The binder covers a mostly helical surface near the start of a TTC28 sequence from Branchiostoma lanceolatum, where leucines and tyrosines lie among histidines and charged side chains.

Target: MHRKQLHSPRTAIQYYEQHLALARQLMDRHEEGLAYNNLGLAHYEMGEYETALEWHQKHLKMSQESGDKTAQITAHQNIAASYGALGKLDLARSHYQSAMTIAMETGDKQEQEDIARSLGKLQ

The starting design is a 67-residue minibinder that meets this surface with two helices: MKEEIKEVLRELLKVSRKMEKILAESAKKEGDSDEEDAEEKLEKLIKEFDELLERYKELMKEEAKKQ

Folding the sequences together gives this model.
């Protein structure tokens, strides 16, 4: 089975952390943001929700500084999902609402539908 | 030497981005018959990344000796 290494979360995180270091050395803000997102998703997949939250918050901060609205929507949704998994439903709702506000400003109807679905599933 | 280091860093970023795309696509296609093809591509990219990383480390050692 060629996927044994690929199913190792430690291996995937190692590559994402190295990607981040490389992006920082090249001062490539776009690639740096992608690394934050990927690290957050990898930790979320492993059930490490507080760690995932930290990475997604870095992603949000960078996307706000760059004015990248699409990245801001993604970061808010992932922060909300992480808070939801931690049982912090008010914080999850707040971040989904922030993502919705930005999605309405950009006119992205698919993201609006996805966010509304996520909001409806919160207890 | 600095330019060669930057070139390797750019190649590392390119390979890492390709791996990201495969991982994202694989997550969406659960149970897809193309899953084995994605696994093979990812294995090749991981090997390429590791080889480039070793080249980067050697270049950094050589640069440090020039100090």
């Amino acid at each position: 089975m060629h996927r044994k290494q690929l199913h190792s979360p430690r291996t995937a995180i190692q590559y994402y952390e190295q990607h981040l270091a490389l992006a920082r050395q090249l001062m490539d803000r776009h690639e740096e943001g992608l690394a934050y997102n990927n690290l957050g998703l990898a930790h979320y997949e492993m059930g490490e929700y507080e760690t995932a939250l930290e990475w997604h918050q870095k992603h949000l901060k960078m996307s706000q500084e760059s004015g990248d609205k699409t990245a801001q929507i993604t970061a808010h949704q992932n922060i909300a999902a992480s808070y939801g998994a931690l049982g912090k439903l008010d914080l999850a709702r707040s971040h989904y609402q922030s993502a919705m506000t930005i999605a309405m400003e950009t006119g992205d109807k698919q993201e609006q539908e996805d966010i509304a679905r996520s909001l409806g599933k919160l207890q | 030497m600095k330019e060669e280091i930057k070139e390797v860093l750019r190649e590392l970023l390119k390979v890492s981005r390709k791996m990201e795309k495969i991982l994202a696509e694989s997550a969406k296609k659960e149970g897809d018959s193309d899953e084995e093809d994605a696994e093979e591509k990812l294995e090749k990219l991981i090997k390429e990344f590791d080889e480039l990383l070793e080249r980067y480390k050697e270049l950094m050692k050589e640069e440090a000796k020039k100090q």

All structures and binding changes here are computed predictions, not measurements. Each mutant is made from, and compared with, the best design so far, called the reference. Substitutions are always in the binder.

## L12→I and S26→N

Would you expect L12→I with S26→N to destabilise the complex?

Result: Yes, it is likely destabilised. In the binder's first helix, L12 rests against target L22, while S26 has no steady partner. Isoleucine and asparagine both suit helices less well than leucine, but the mutant cannot be placed reliably, and neither substitution can be singled out.

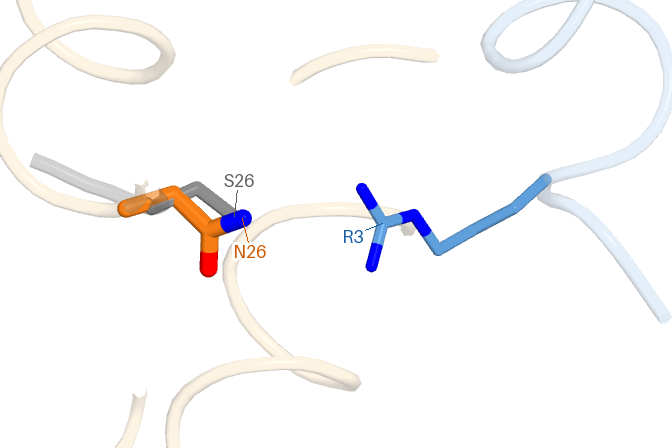
S26→N is shown with target R3, with the old side chain gray, the new one orange and target residues blue. Dashes in these pictures mark polar contacts in a single prediction; the description keeps to bonds found in a majority of the models.

## E35→D and E39→N

Is binding preserved with E35→D and E39→N?

Result: Yes, predicted binding is essentially preserved. Both substitutions shorten second-helix side chains. D35 gains a hydrogen bond to target H7, and N39 touches target L6 as well as R3. The extra contacts bring no clear benefit, so the reference stays.

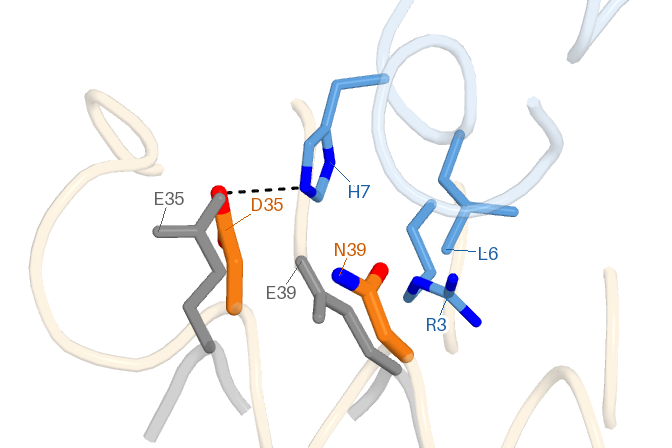
E35→D and E39→N are shown with target R3, L6 and H7.

## E39→D and E40→A

Is E39→D with E40→A an improvement over the reference?

Result: Yes, a predicted improvement, and the new reference. The shorter D39 leaves target R3 to touch L6 and hydrogen-bond to H7, which binder L23, S26 and L42 now also reach. Position 40 has no steady contact either way, though alanine favors helices. Either substitution could contribute.

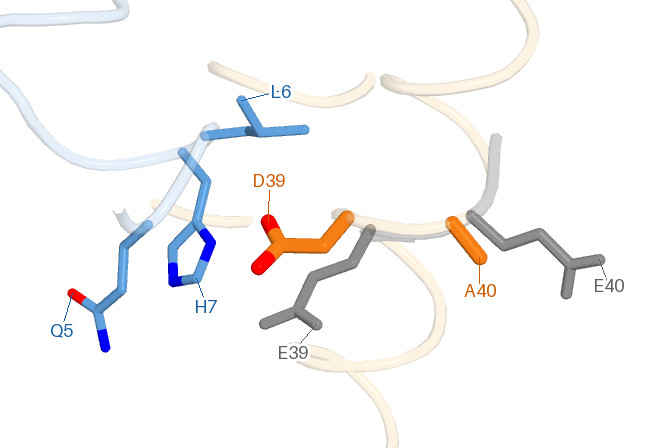
E39→D and E40→A are shown with target Q5, L6 and H7.

## L42→Y

Is L42→Y a gain or a loss for binding?

Result: A predicted loss. Binder L42, in the second helix, lies against target L6 and H7. Tyrosine adds a ring and a polar hydroxyl, which may be hard to accommodate here, although no dependable placement emerges to show this.

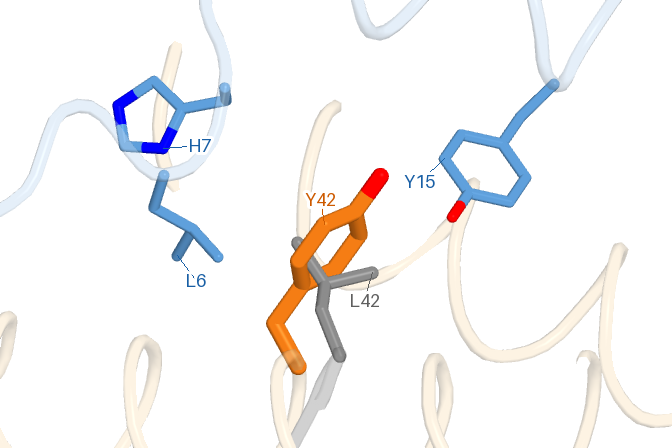
L42→Y is shown with target L6, H7 and Y15.

## L12→I and R17→L

Would you expect L12→I with R17→L to destabilise the complex?

Result: Yes, it is likely much less stable. Binder R17, in the first helix, forms a salt bridge with target E31, which leucine cannot do. Branching at position 12 may also disturb the fit against target L22. The mutant's position is uncertain, as is each substitution's share.

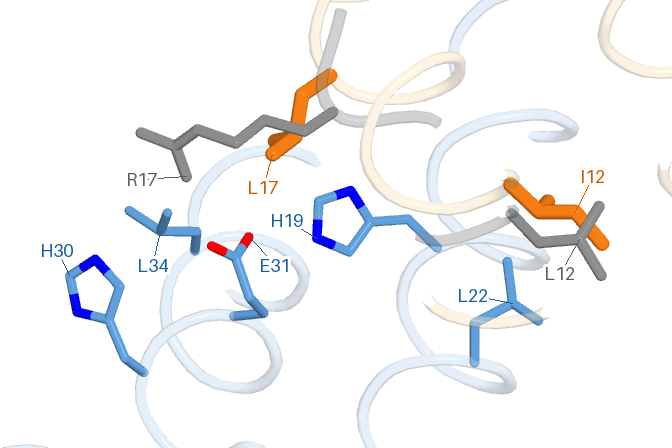
L12→I and R17→L are shown with target H19, L22 and E31.

## L13→H and D39→Q

Is binding preserved with L13→H and D39→Q?

Result: No, predicted binding falls sharply. Binder L13 nestles among target H19, L22, A23, L26, D28 and E31, a site that a polar ring may fit poorly. Glutamine also removes the charge from D39, the partner of target H7. The new contacts are unresolved, and either change could matter.

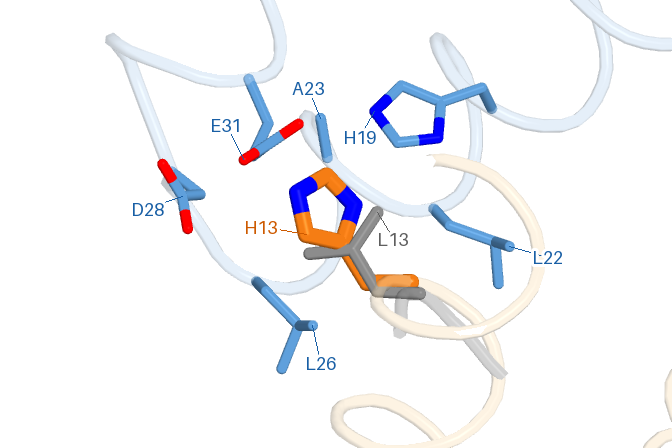
L13→H is shown with target H19, L22, A23 and L26.

## L9→A and F49→Q

Is L9→A with F49→Q an improvement over the reference?

Result: No, it is predicted to be a large step backward. Binder L9 covers target Q25 and L26, while F49, from the second helix, covers Q18 and L22. Shrinking one and making the other polar probably strips away hydrophobic contact, and the binder finds no convincing position.

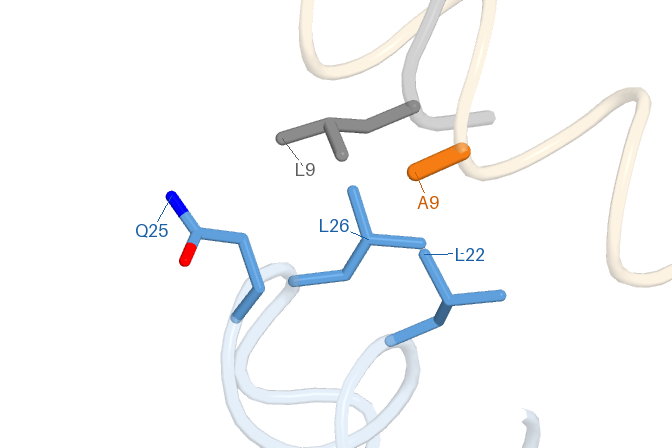
L9→A is shown with target L22, Q25 and L26.

## L13→A

Is L13→A a gain or a loss for binding?

Result: A large predicted loss, with no trustworthy binding arrangement. This lone substitution shows how much the design depends on binder L13. Alanine's methyl group is presumably too small to fill the space beside target L22, A23 and L26.

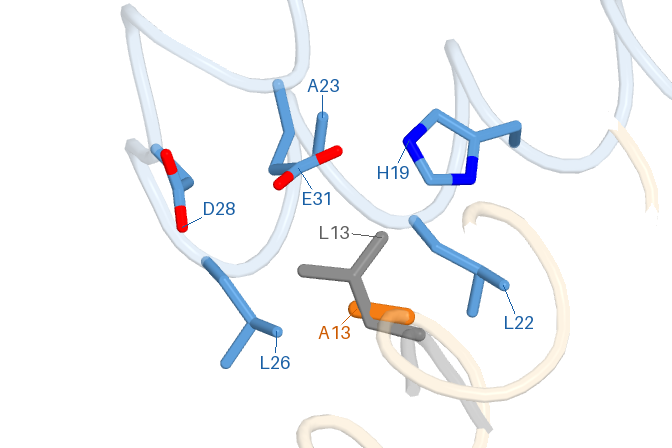
L13→A is shown with target H19, L22, A23 and L26.

## L13→Y and E43→R

Would you expect L13→Y with E43→R to destabilise the complex?

Result: Yes, it is likely destabilised. Tyrosine may be too bulky or polar for the site binder L13 fills. Binder E43 only grazes target R3 and L6, but arginine could repel R3. With the geometry uncertain, both explanations remain open.

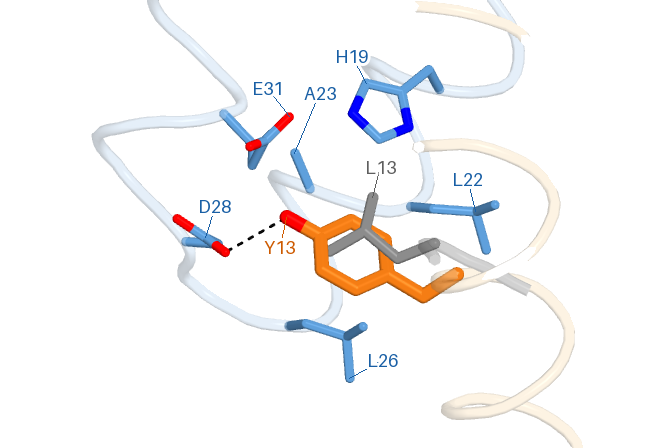
L13→Y is shown with target H19, L22, A23 and L26.

## L13→E and R17→L

Is binding preserved with L13→E and R17→L?

Result: No, predicted binding is greatly reduced, and the mutant has no reliable placement. Glutamate would put a negative charge near the target's leucines and its acidic D28 and E31, while L17 gives up the salt bridge to E31. Both changes plausibly hurt.

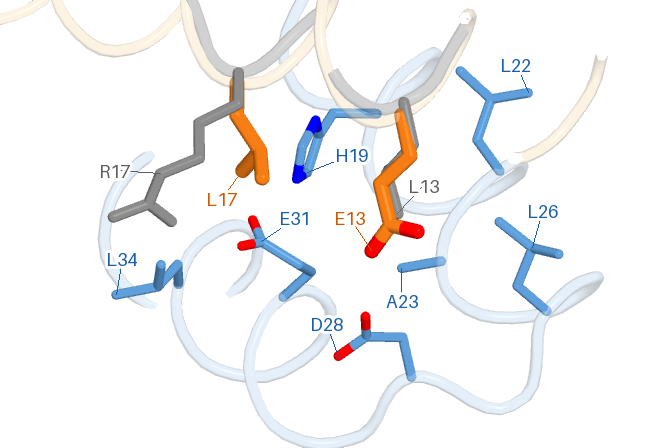
L13→E and R17→L are shown with target L22, L26, D28 and E31.

## R17→H and I46→E

Is R17→H with I46→E an improvement over the reference?

Result: Yes, a predicted improvement, and both are carried forward. H17 replaces the salt bridge with a hydrogen bond to target E31 and also touches H19. In the second helix, E46 hydrogen-bonds to target Y15, where isoleucine only packed. These polar matches may together outweigh the hydrogen bonds lost from binder S16 to target H19 and from binder E20 to target N38.

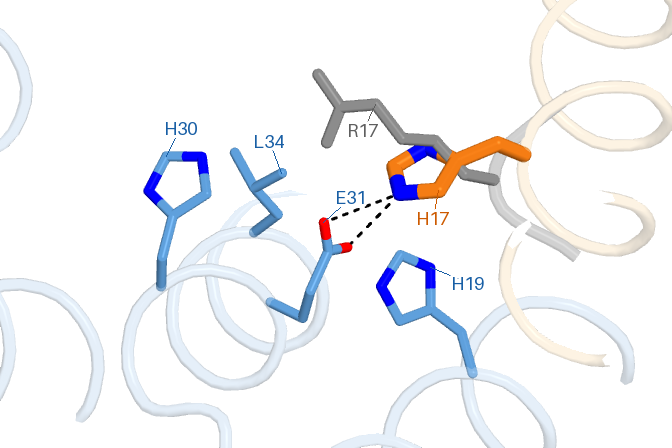
R17→H is shown with target H19, E31 and L34.

## L42→F

Is L42→F a gain or a loss for binding?

Result: A large predicted gain, making this the reference. F42 keeps leucine's contact with target L6 and extends to Y15, suggesting that a larger nonpolar surface fills this site better. Tyrosine's earlier setback may then reflect its hydroxyl, although that mutant also differed at positions 17 and 46.

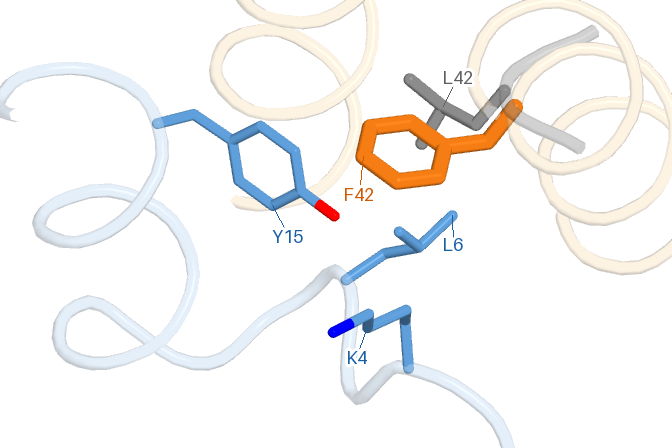
L42→F is shown with target K4, L6 and Y15.

## K6→R and E20→T

Would you expect K6→R with E20→T to destabilise the complex?

Result: No, it is likely stabilised, and both first-helix substitutions are kept. Binder R6 only brushes target L26, which lysine lay against. The smaller, neutral T20 still touches target Y16 and H19 but loses glutamate's hydrogen bond to H19. Binder S16 regains its own bond to H19, and binder L13 gains contact with target A23 and D28. The helix may sit better, but neither substitution is tested alone.

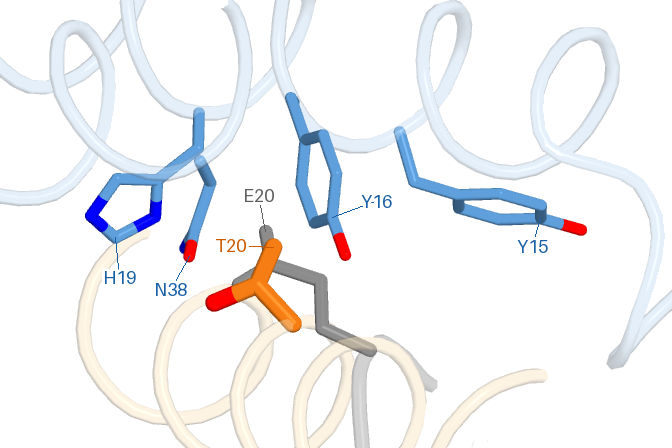
E20→T is shown with target Y16, H19 and N38.

## R10→K and D39→Q

Is binding preserved with R10→K and D39→Q?

Result: Yes, predicted binding is essentially preserved, and the reference stays. In the first helix, K10 rests on target L26 as arginine did. Binder D39 by now forms a salt bridge with target R3, which Q39 trades for a hydrogen bond to the backbone of target K4. Binder E46 also gains a salt bridge to K4, perhaps compensating.

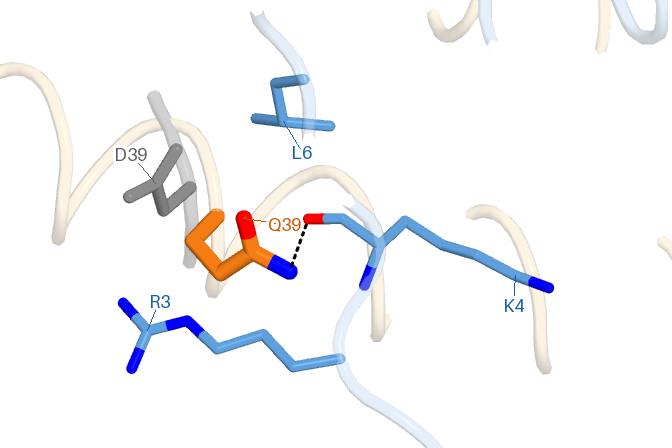
D39→Q is shown with target R3, K4 and L6.

## S26→A

Is S26→A an improvement over the reference?

Result: No, it is predicted to be on par and is not kept. Binder S26 touches target H7, whereas alanine touches target L6 and hydrogen-bonds to H7 through its backbone. The serine hydroxyl appears dispensable.

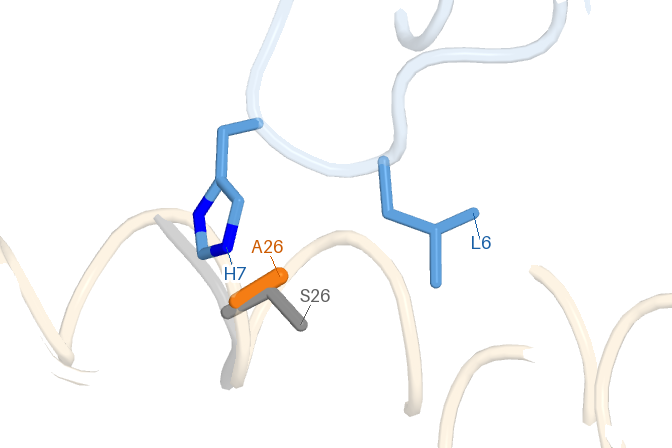
S26→A is shown with target L6 and H7.

## D39→Q

Is D39→Q alone a gain or a loss for binding?

Result: Seemingly neither; the prediction is a wash, and D39 stays. Q39 again swaps the salt bridge with target R3 for a bond to K4's backbone, still touching R3 and L6. This tolerance suggests that L13→H drove the earlier paired loss, though the reference has since changed.

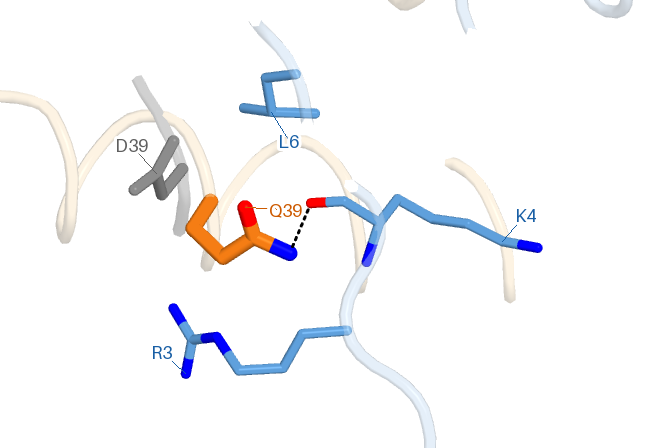
D39→Q is shown with target R3, K4 and L6.

## What this target wants

The best design carries K6→R, R17→H, E20→T, E39→D, E40→A, L42→F and I46→E. It has a confidently modelled interface and is predicted to bind far better than the starting design: MKEEIREVLRELLKVSHKMTKILAESAKKEGDSDEEDADAKFEKLEKEFDELLERYKELMKEEAKKQ

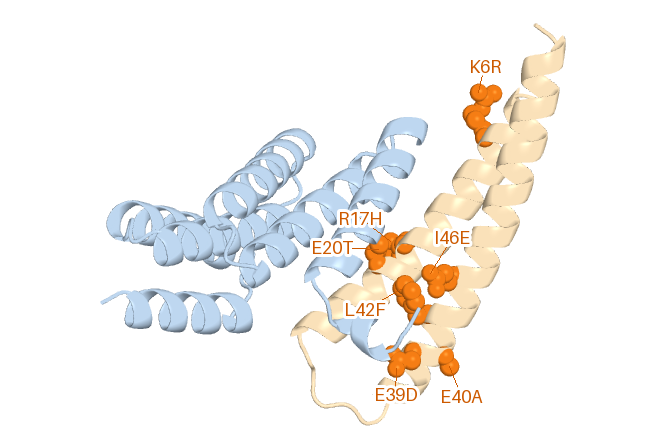
The final complex shows the target in pale blue and the binder in pale orange, with side chains that differ from the start as orange spheres.

The predictions favor two hydrophobic anchors on the binder: leucine at 13, beside target L22, A23 and L26, and phenylalanine at 42, against target L6 and Y15. Binder L9, L12 and F49 extend the nonpolar cover over the target's leucines and appear worth keeping, though they were changed only in pairs.

Around these, the predictions favor polar partners: binder H17 for target E31, S16 for H19 and E46 for Y15, with a compact T20 beside target Y16. Binder position 39 accepts aspartate or glutamine, 26 serine or alanine, and 10 apparently either arginine or lysine. They disfavor a small residue at 13 and tyrosine at 42, and, on evidence from paired substitutions, polar or aromatic residues at 13 and leucine at 17.